# Editing a minibinder against a PPC domain-containing protein

The target is a PPC domain-containing protein from a Marinimicrobia bacterium.

Target sequence: MQYKSDGDTYIISVEQNESVMETLTEFSKEHAIKNGQLSGIGAISDIEIGAYDLGTQEYTRALLKDTWELVSFQGNILLKDNEPFVHAHVTISNHQFETRGGHLFDATVAIVGEFILRKISTDGKRELNPSIGLACMAFDL

Starting minibinder sequence: VSSSDDERKPLAEQLRRMSREDRDRYLRRYKSRGEKYLKEDLKNLPEKDREEILEMYREFLKQ

Co-folded model of the target and the binder:
Amino acid sequence: MQYKSDGDTYIISVEQNESVMETLTEFSKEHAIKNGQLSGIGAISDIEIGAYDLGTQEYTRALLKDTWELVSFQGNILLKDNEPFVHAHVTISNHQFETRGGHLFDATVAIVGEFILRKISTDGKRELNPSIGLACMAFDL
Amino acid sequence: VSSSDDERKPLAEQLRRMSREDRDRYLRRYKSRGEKYLKEDLKNLPEKDREEILEMYREFLKQ
């Protein structure tokens, strides 16, 4: 990966054959980013996405091997177990203009991966919400 | 069309069907984030599938 910074804003290139979520998580740890916003575009493959069902508290999952356009990556960073945790959803499209999307578990950059990270100077956390079954944003009010 | 059915199969089945190289590439996604991250991603899978994938991951780490 490569990057450039301007104050609390980072321009990040996740390079061909690198994992999106793993790379962004490692970057956040290395730069002591506790909270932040992520957005990005590119072309990705080996894409694992999910859709959460509240009734069963389970994900419906898919693993898409082909290369898709990363039309939208929207994510945030909060602390989970005192470490940066990237949570992201994506929209992707293929050469037939079919669109899919959901919660991103991870994907590989097939061509380019272009991200903006905005550091937020807070220490917000995620904690398990038993009624939902996910680690949700938790606030010390 | 038929490829969409393959992509929805249980994760453990998909990993078993992969070549070793492809399976290692998938498991490498959890190498720096660690086993705790993988356990969290697997928490809603059947216990049998979770145990099988974790065994694959631990074998991958020994390489």

Every structure and every change in binding reported here is a computed prediction, not a measurement.

Step 1. In the predictions, D41H appears to boost binding greatly. The starting design cannot be placed reliably on the target, but now His41, in the binder's fourth helix, hydrogen-bonds to the target's Glu48 and Arg61 and rests against Phe105. An aspartate was probably unwelcome near Glu48, whereas histidine can both donate and accept hydrogen bonds. This design becomes the running best.

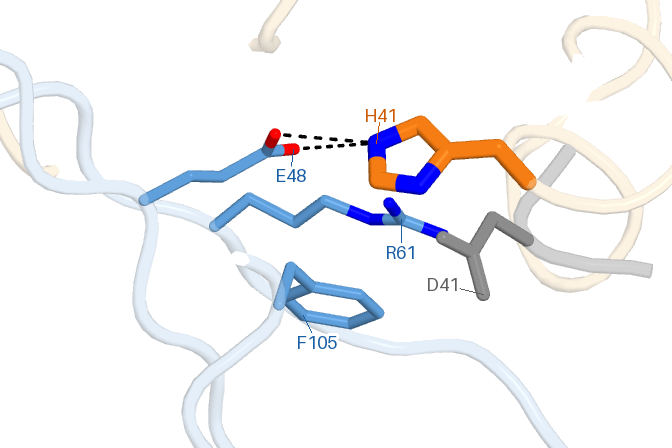
D41H, with the old side chain in gray, the new one in orange, and target residues Glu48, Arg61 and Phe105 in blue. Throughout, dashed lines are the polar contacts of just the one model drawn; some don't hold up in repeat predictions, and the text doesn't count them.

Step 2. R29A leaves the design a far weaker predicted binder. Arg29, in the third helix, lies across the target's Asp46, Asp106 and Ala107, hydrogen-bonding to Thr108 and the Asp46 backbone. Alanine has neither the reach nor the polar tip for this, and the binder no longer settles convincingly on the target. Arg29 stays.

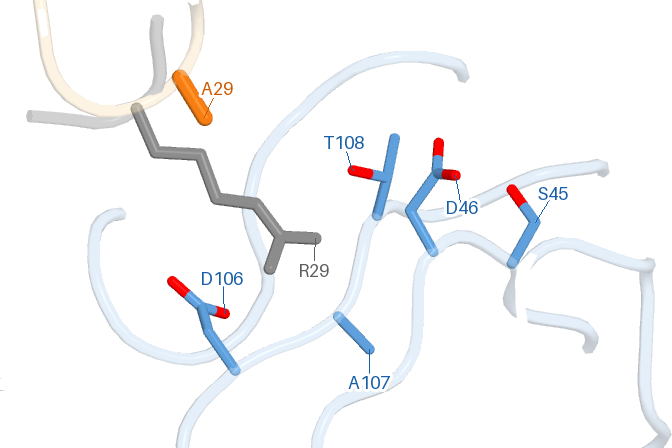
R29A beside target residues Asp46, Asp106, Ala107 and Thr108.

Step 3. With P46F, the binder is expected to bind the target less readily, so the edit is dropped. Proline and phenylalanine both lean on the target's Glu58, so the contacts do not explain the loss. Proline's rigidity may help shape this binder loop.

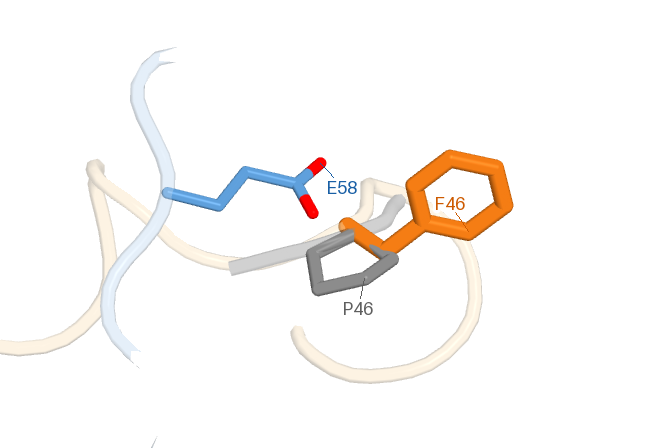
P46F beside target residue Glu58.

Step 4. N44M, compared with the running best, produces roughly equivalent predicted binding. This loop position keeps its backbone hydrogen bond with the target's Tyr59, and trades a hydrogen bond to the Gln57 backbone for contact with Leu134. Binder Glu40 also loses its salt bridge to target Lys80. Gains and losses may cancel, and Asn44 is retained.

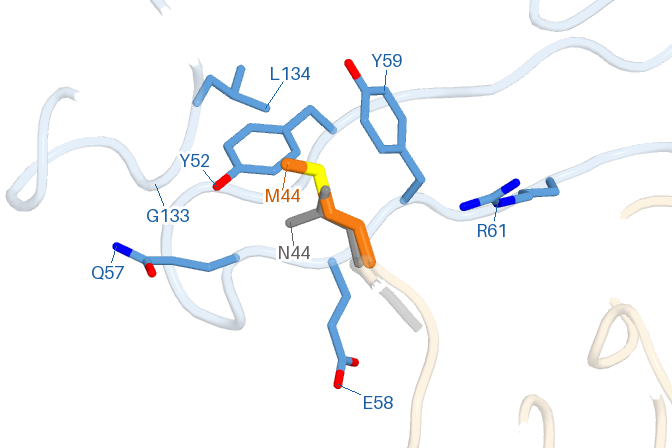
N44M among target residues Gln57, Tyr59 and Leu134.

Step 5. After R25M, the binder is predicted to bind more loosely. Arg25, in the third helix, forms a salt bridge with the target's Asp46, which the uncharged methionine only grazes. Losing that pairing is the likely cost, and the edit is discarded.

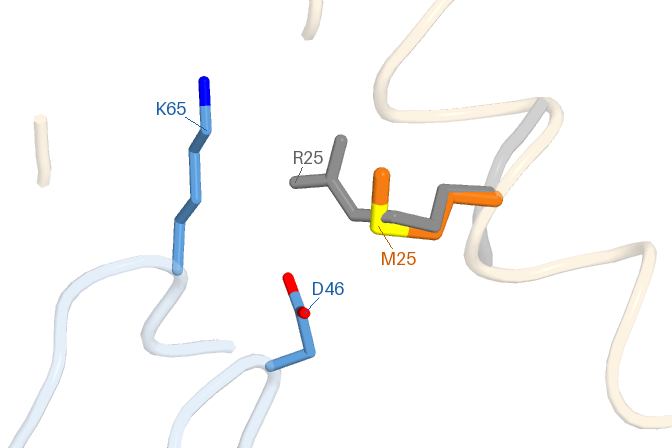
R25M near target residues Asp46 and Lys65.

Step 6. When R33F is introduced into the running best, modelled binding declines. Arg33, farther along the same helix, makes a salt bridge with the target's Glu22. Phenylalanine still touches that glutamate, but a nonpolar ring is presumably a poor substitute for an opposite charge. Arg33 stays.

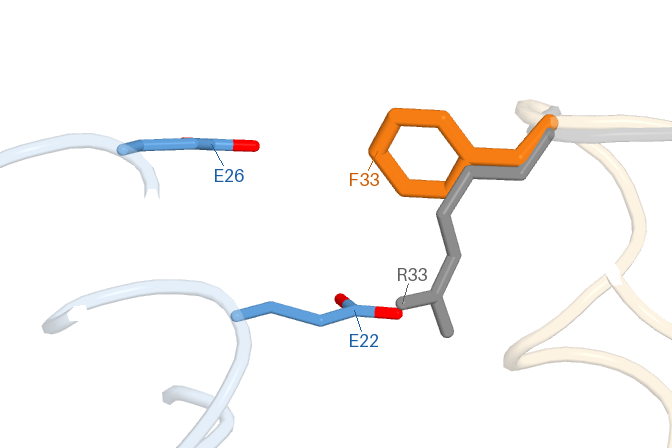
R33F near target residues Glu22 and Glu26.

Step 7. By the computed result, L15W/R25Q appears to compromise binding, and neither edit is kept. Trp15, in the second helix, sits against the target's Leu63 as leucine did, while binder Tyr26 shifts from target Glu48 toward Asp46 and the backbones of Ile47 and Leu64. Binder Gln25 cannot keep the salt bridge to Asp46. Step 5 makes that a plausible cause, though the two edits are not separated here.

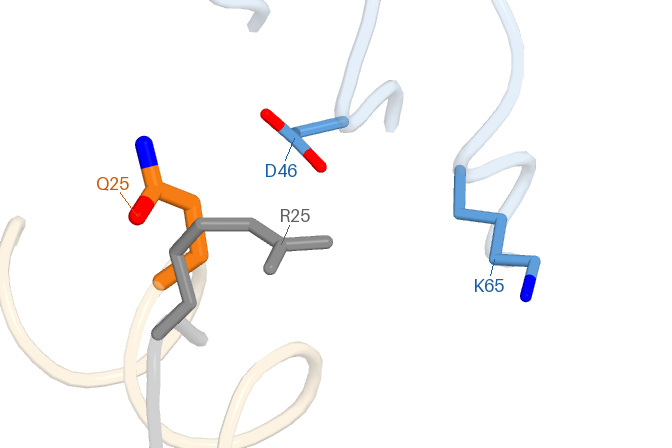
R25Q near target residues Asp46 and Lys65.

Step 8. L15Y makes the design a stronger predicted binder and joins D41H in the running best. Tyr15 touches the target's Leu63 just as leucine did, but its neighbors rearrange. Binder Gln14 now also meets Leu63, and binder Tyr26 leaves target Glu48 to lie against Asp46 and hydrogen-bond to the Ile47 backbone. The benefit may therefore be indirect, with the larger ring nudging nearby side chains into better positions.

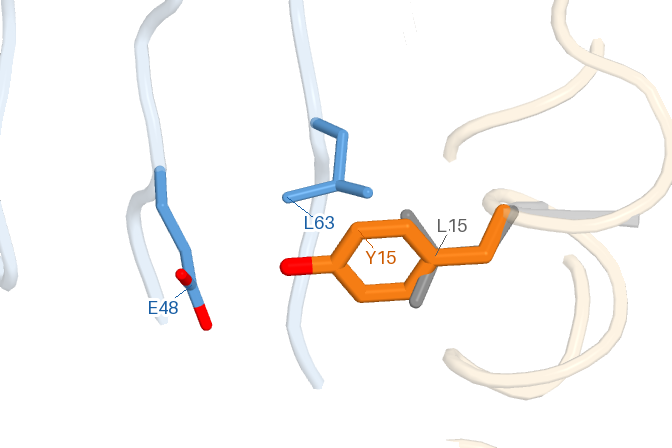
L15Y beside target residues Glu48 and Leu63.

Step 9. Carrying R25Y, the binder is expected to bind much less readily. Tyrosine still lies against the target's Asp46 but cannot form the salt bridge. Binder Gln14 and Tyr26 also lose their packing against target Leu63 and Ile47, respectively. Bulk alone seems unable to replace the charge, and Arg25 stays.

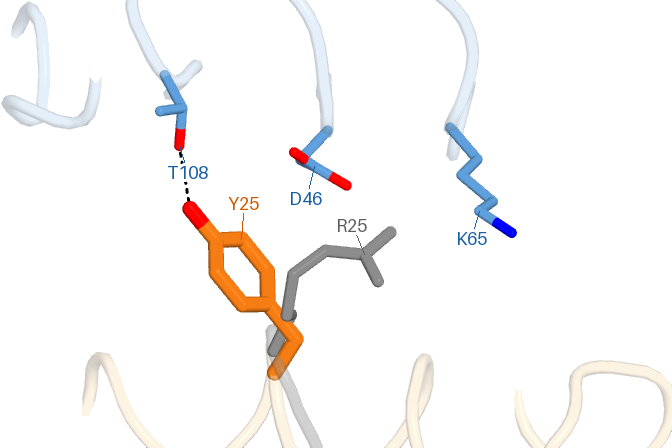
R25Y near target residues Asp46, Lys65 and Thr108.

Step 10. R33M/L45F, set against the running best, produces much looser computed binding and is rejected. Met33 gives up the salt bridge to the target's Glu22. In the binder's loop, Phe45 adds target Tyr59 and Phe105 to leucine's contact with Arg61, yet binder Tyr26 loses its hydrogen bonds to the target backbone. Either edit could be responsible, and the extra packing evidently does not compensate.

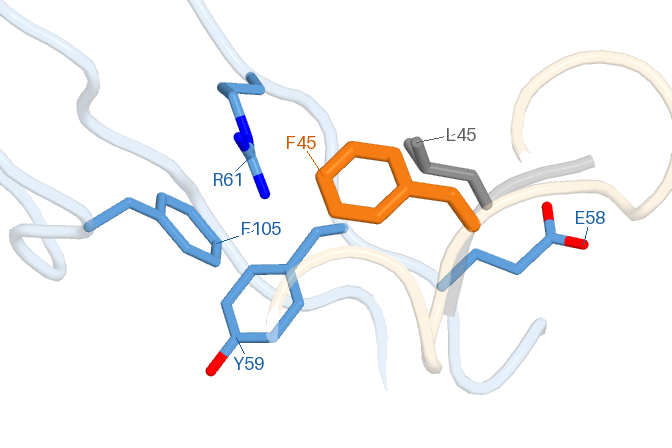
L45F among target residues Tyr59, Arg61 and Phe105.

Step 11. After L11I, the binder is predicted to bind about as before. Both isomers, in the second helix, nestle against the target's Arg61 and Leu63, suggesting that this spot tolerates a change in branching. The running best keeps Leu11.

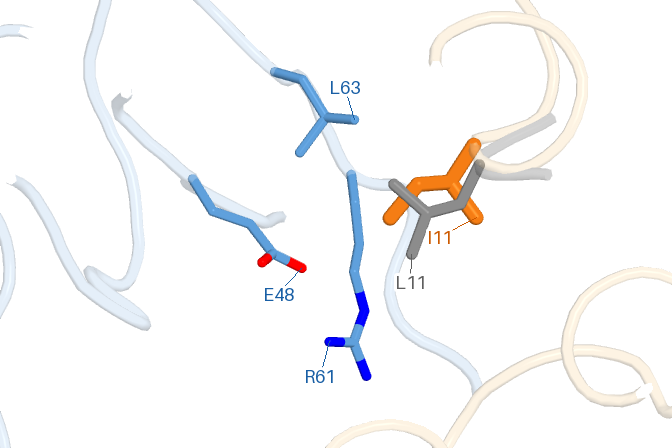
L11I beside target residues Glu48, Arg61 and Leu63.

Step 12. When Y26N/P46L goes into the running best, modelled binding falls sharply. Tyr26, in the third helix, spans the target's Asp46, Ile47 and Leu63 and hydrogen-bonds to the Ile47 and Leu64 backbones. The shorter asparagine hardly reaches this surface, and binder Leu46 only brushes target Glu58. The tyrosine looks like the larger loss, but both edits may contribute, and both are dropped.

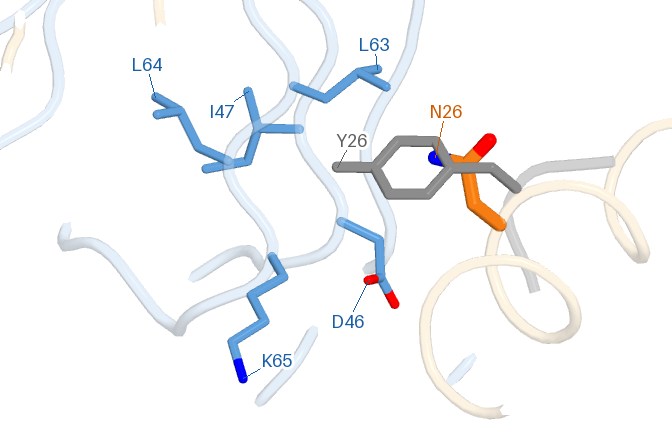
Y26N among target residues Asp46, Ile47, Leu63 and Leu64.

Step 13. In the predictions, Y15M/L45M appears to weaken binding, so the pair is set aside. Met45 preserves leucine's contact with the target's Arg61, but Met15 scarcely meets target Leu63. Binder Gln14 loses its packing there too, and binder Tyr26 returns to target Glu48. This undoes the rearrangement of step 8, which hints at position 15 without isolating it.

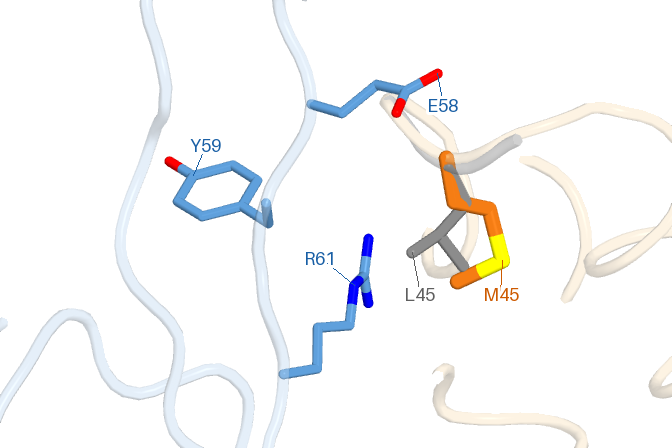
L45M near target residues Glu58, Tyr59 and Arg61.

Step 14. R25E/E40D leaves a weaker predicted binder and is not kept. Glu25 puts a negative charge beside the target's Asp46, turning an attraction into a likely repulsion. In the fourth helix, the shorter Asp40 loses the salt bridge to target Lys80. How the cost divides between them is unknown.

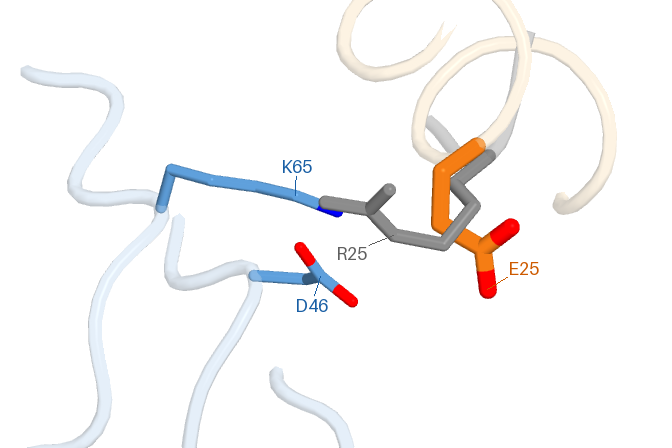
R25E near target residues Asp46 and Lys65.

Step 15. With N44D/L45V, the binder is expected to bind the target more readily, and both edits enter the running best. Asp44 gives up asparagine's hydrogen bonds to the backbones of target Gln57 and Gly133, but still bonds to the Tyr59 backbone, touches Glu58 and gains a salt bridge with Arg61. The smaller Val45 largely withdraws from that arginine, perhaps making room for the new pairing. Target Lys80 loses both its bridge to binder Glu40 and its like-charge encounter with binder Lys43. The credit belongs to the edits together.

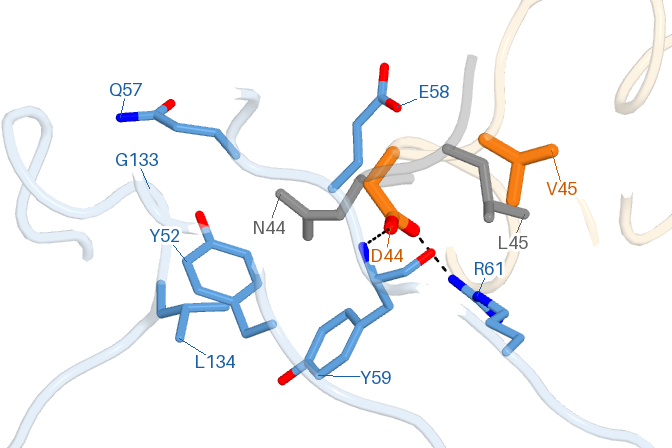
N44D/L45V among target residues Gln57, Glu58, Tyr59, Arg61 and Gly133.

Step 16. Y15T, compared with the running best, produces far looser predicted binding. Threonine makes only glancing contact with the target's Leu63, binder Gln14 stops packing there, and binder Tyr26 again swings back to target Glu48. This single edit supports the idea that a large ring at position 15 organizes its neighbors. Tyr15 stays.

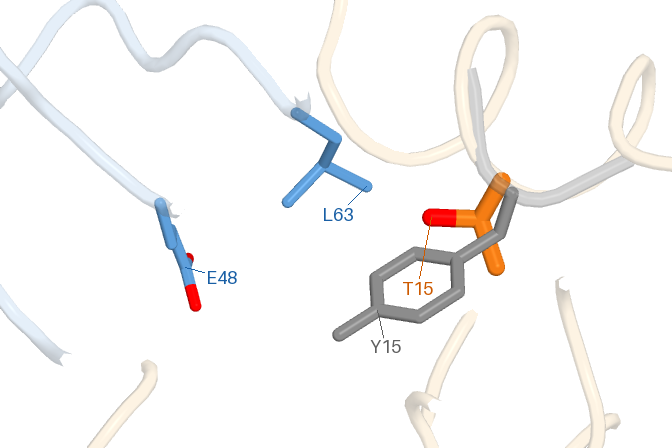
Y15T beside target residues Glu48 and Leu63.

Step 17. After E7I/Q14K, the binder is predicted to bind much more loosely. Glu7, in the first helix, lies against the target's Ala62 and Leu64 and forms a salt bridge with Arg100, all of which isoleucine forfeits. Lys14 keeps glutamine's hydrogen bond to the target's Arg61 backbone but loses both the bond and the packing at Leu63. Either loss could matter, and neither edit is carried forward.

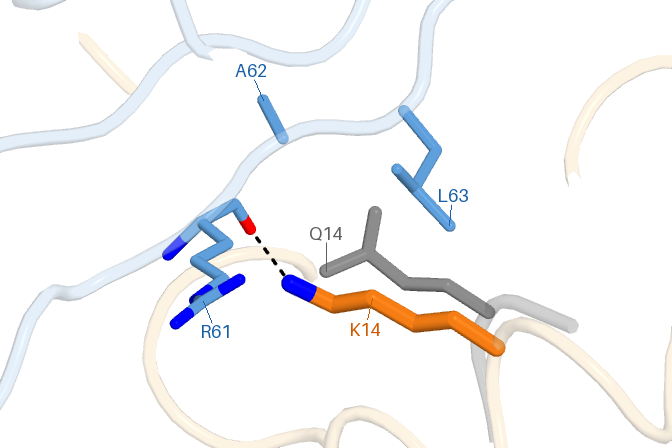
Q14K beside target residues Arg61, Ala62 and Leu63.

Step 18. When R25Y/Y26M is introduced, computed binding declines steeply, and the pair is discarded. Tyr25 finds a hydrogen bond to the target's Asn17 but surrenders the Asp46 salt bridge. Met26 still touches target Asp46 and Leu63, yet has no hydroxyl to bond with the target backbone. R25Y was very costly alone in step 9, so the methionine's share is uncertain.

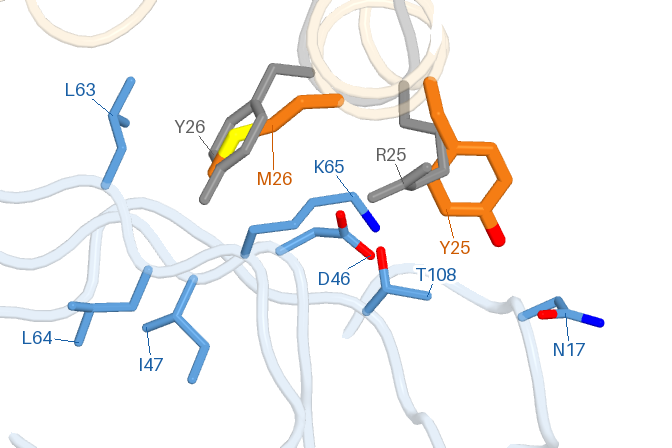
R25Y/Y26M among target residues Asn17, Asp46, Ile47, Leu63 and Leu64.

Step 19. In the predictions, D44V appears to compromise binding severely. Valine rests against the target's Tyr59 and bonds to it backbone to backbone, but the salt bridge with Arg61 is gone, and binder His41 loses its hydrogen bond to target Glu48. Since uncharged asparagine and methionine performed alike beside Leu45, valine's branched shape or its Val45 neighbor may matter along with the lost charge. Asp44 stays.

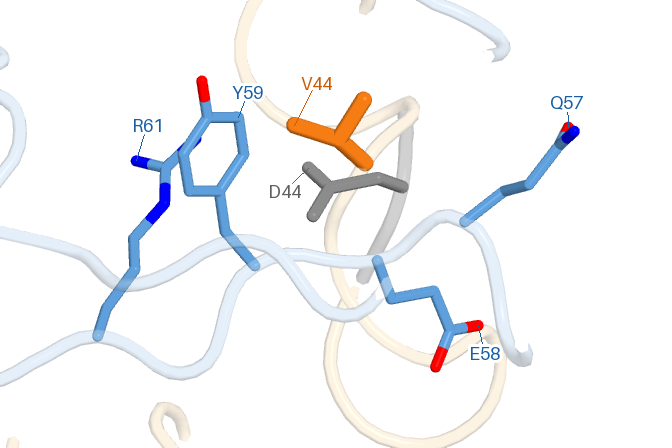
D44V among target residues Gln57, Glu58, Tyr59 and Arg61.

The overall best design is the one from step 15, carrying L15Y/D41H/N44D/L45V. It is predicted to bind far better than the start, with a confidently modelled interface.

Final sequence: VSSSDDERKPLAEQYRRMSREDRDRYLRRYKSRGEKYLKEHLKDVPEKDREEILEMYREFLKQ

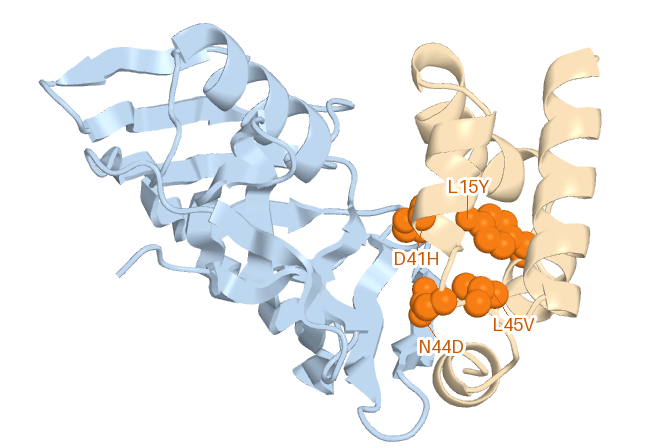
The final complex, with the target in pale blue, the binder in pale orange, and the side chains that differ from the start as orange spheres.

So what does this target want from a binder? Around the target's Glu48 and Arg61, the predictions favor a histidine at binder position 41 that hydrogen-bonds to both, plus an aspartate at 44, accompanied by valine at 45, to pair with the arginine. Along the binder's third helix they favor long, positive side chains: Arg25 for target Asp46, Arg29 for the patch around target Asp46 and Thr108, and Arg33 for target Glu22.

Around the target's Leu63, they favor tyrosines at binder positions 15 and 26, the first apparently positioning the second to bond with the target backbone. Leucine and isoleucine serve about equally at 11. Binder Glu7 and Gln14 look worth keeping, though they were only changed together, and binder Asp22 adds a salt bridge to target Lys65 that was never tested.

The predictions argue against swapping the binder's salt-bridging arginines for uncharged side chains, placing acids next to the target's Asp46 or Glu48, and shrinking binder Tyr15 or Arg29. In the binder's loop, they disfavor valine at 44 and a bulky replacement for Pro46.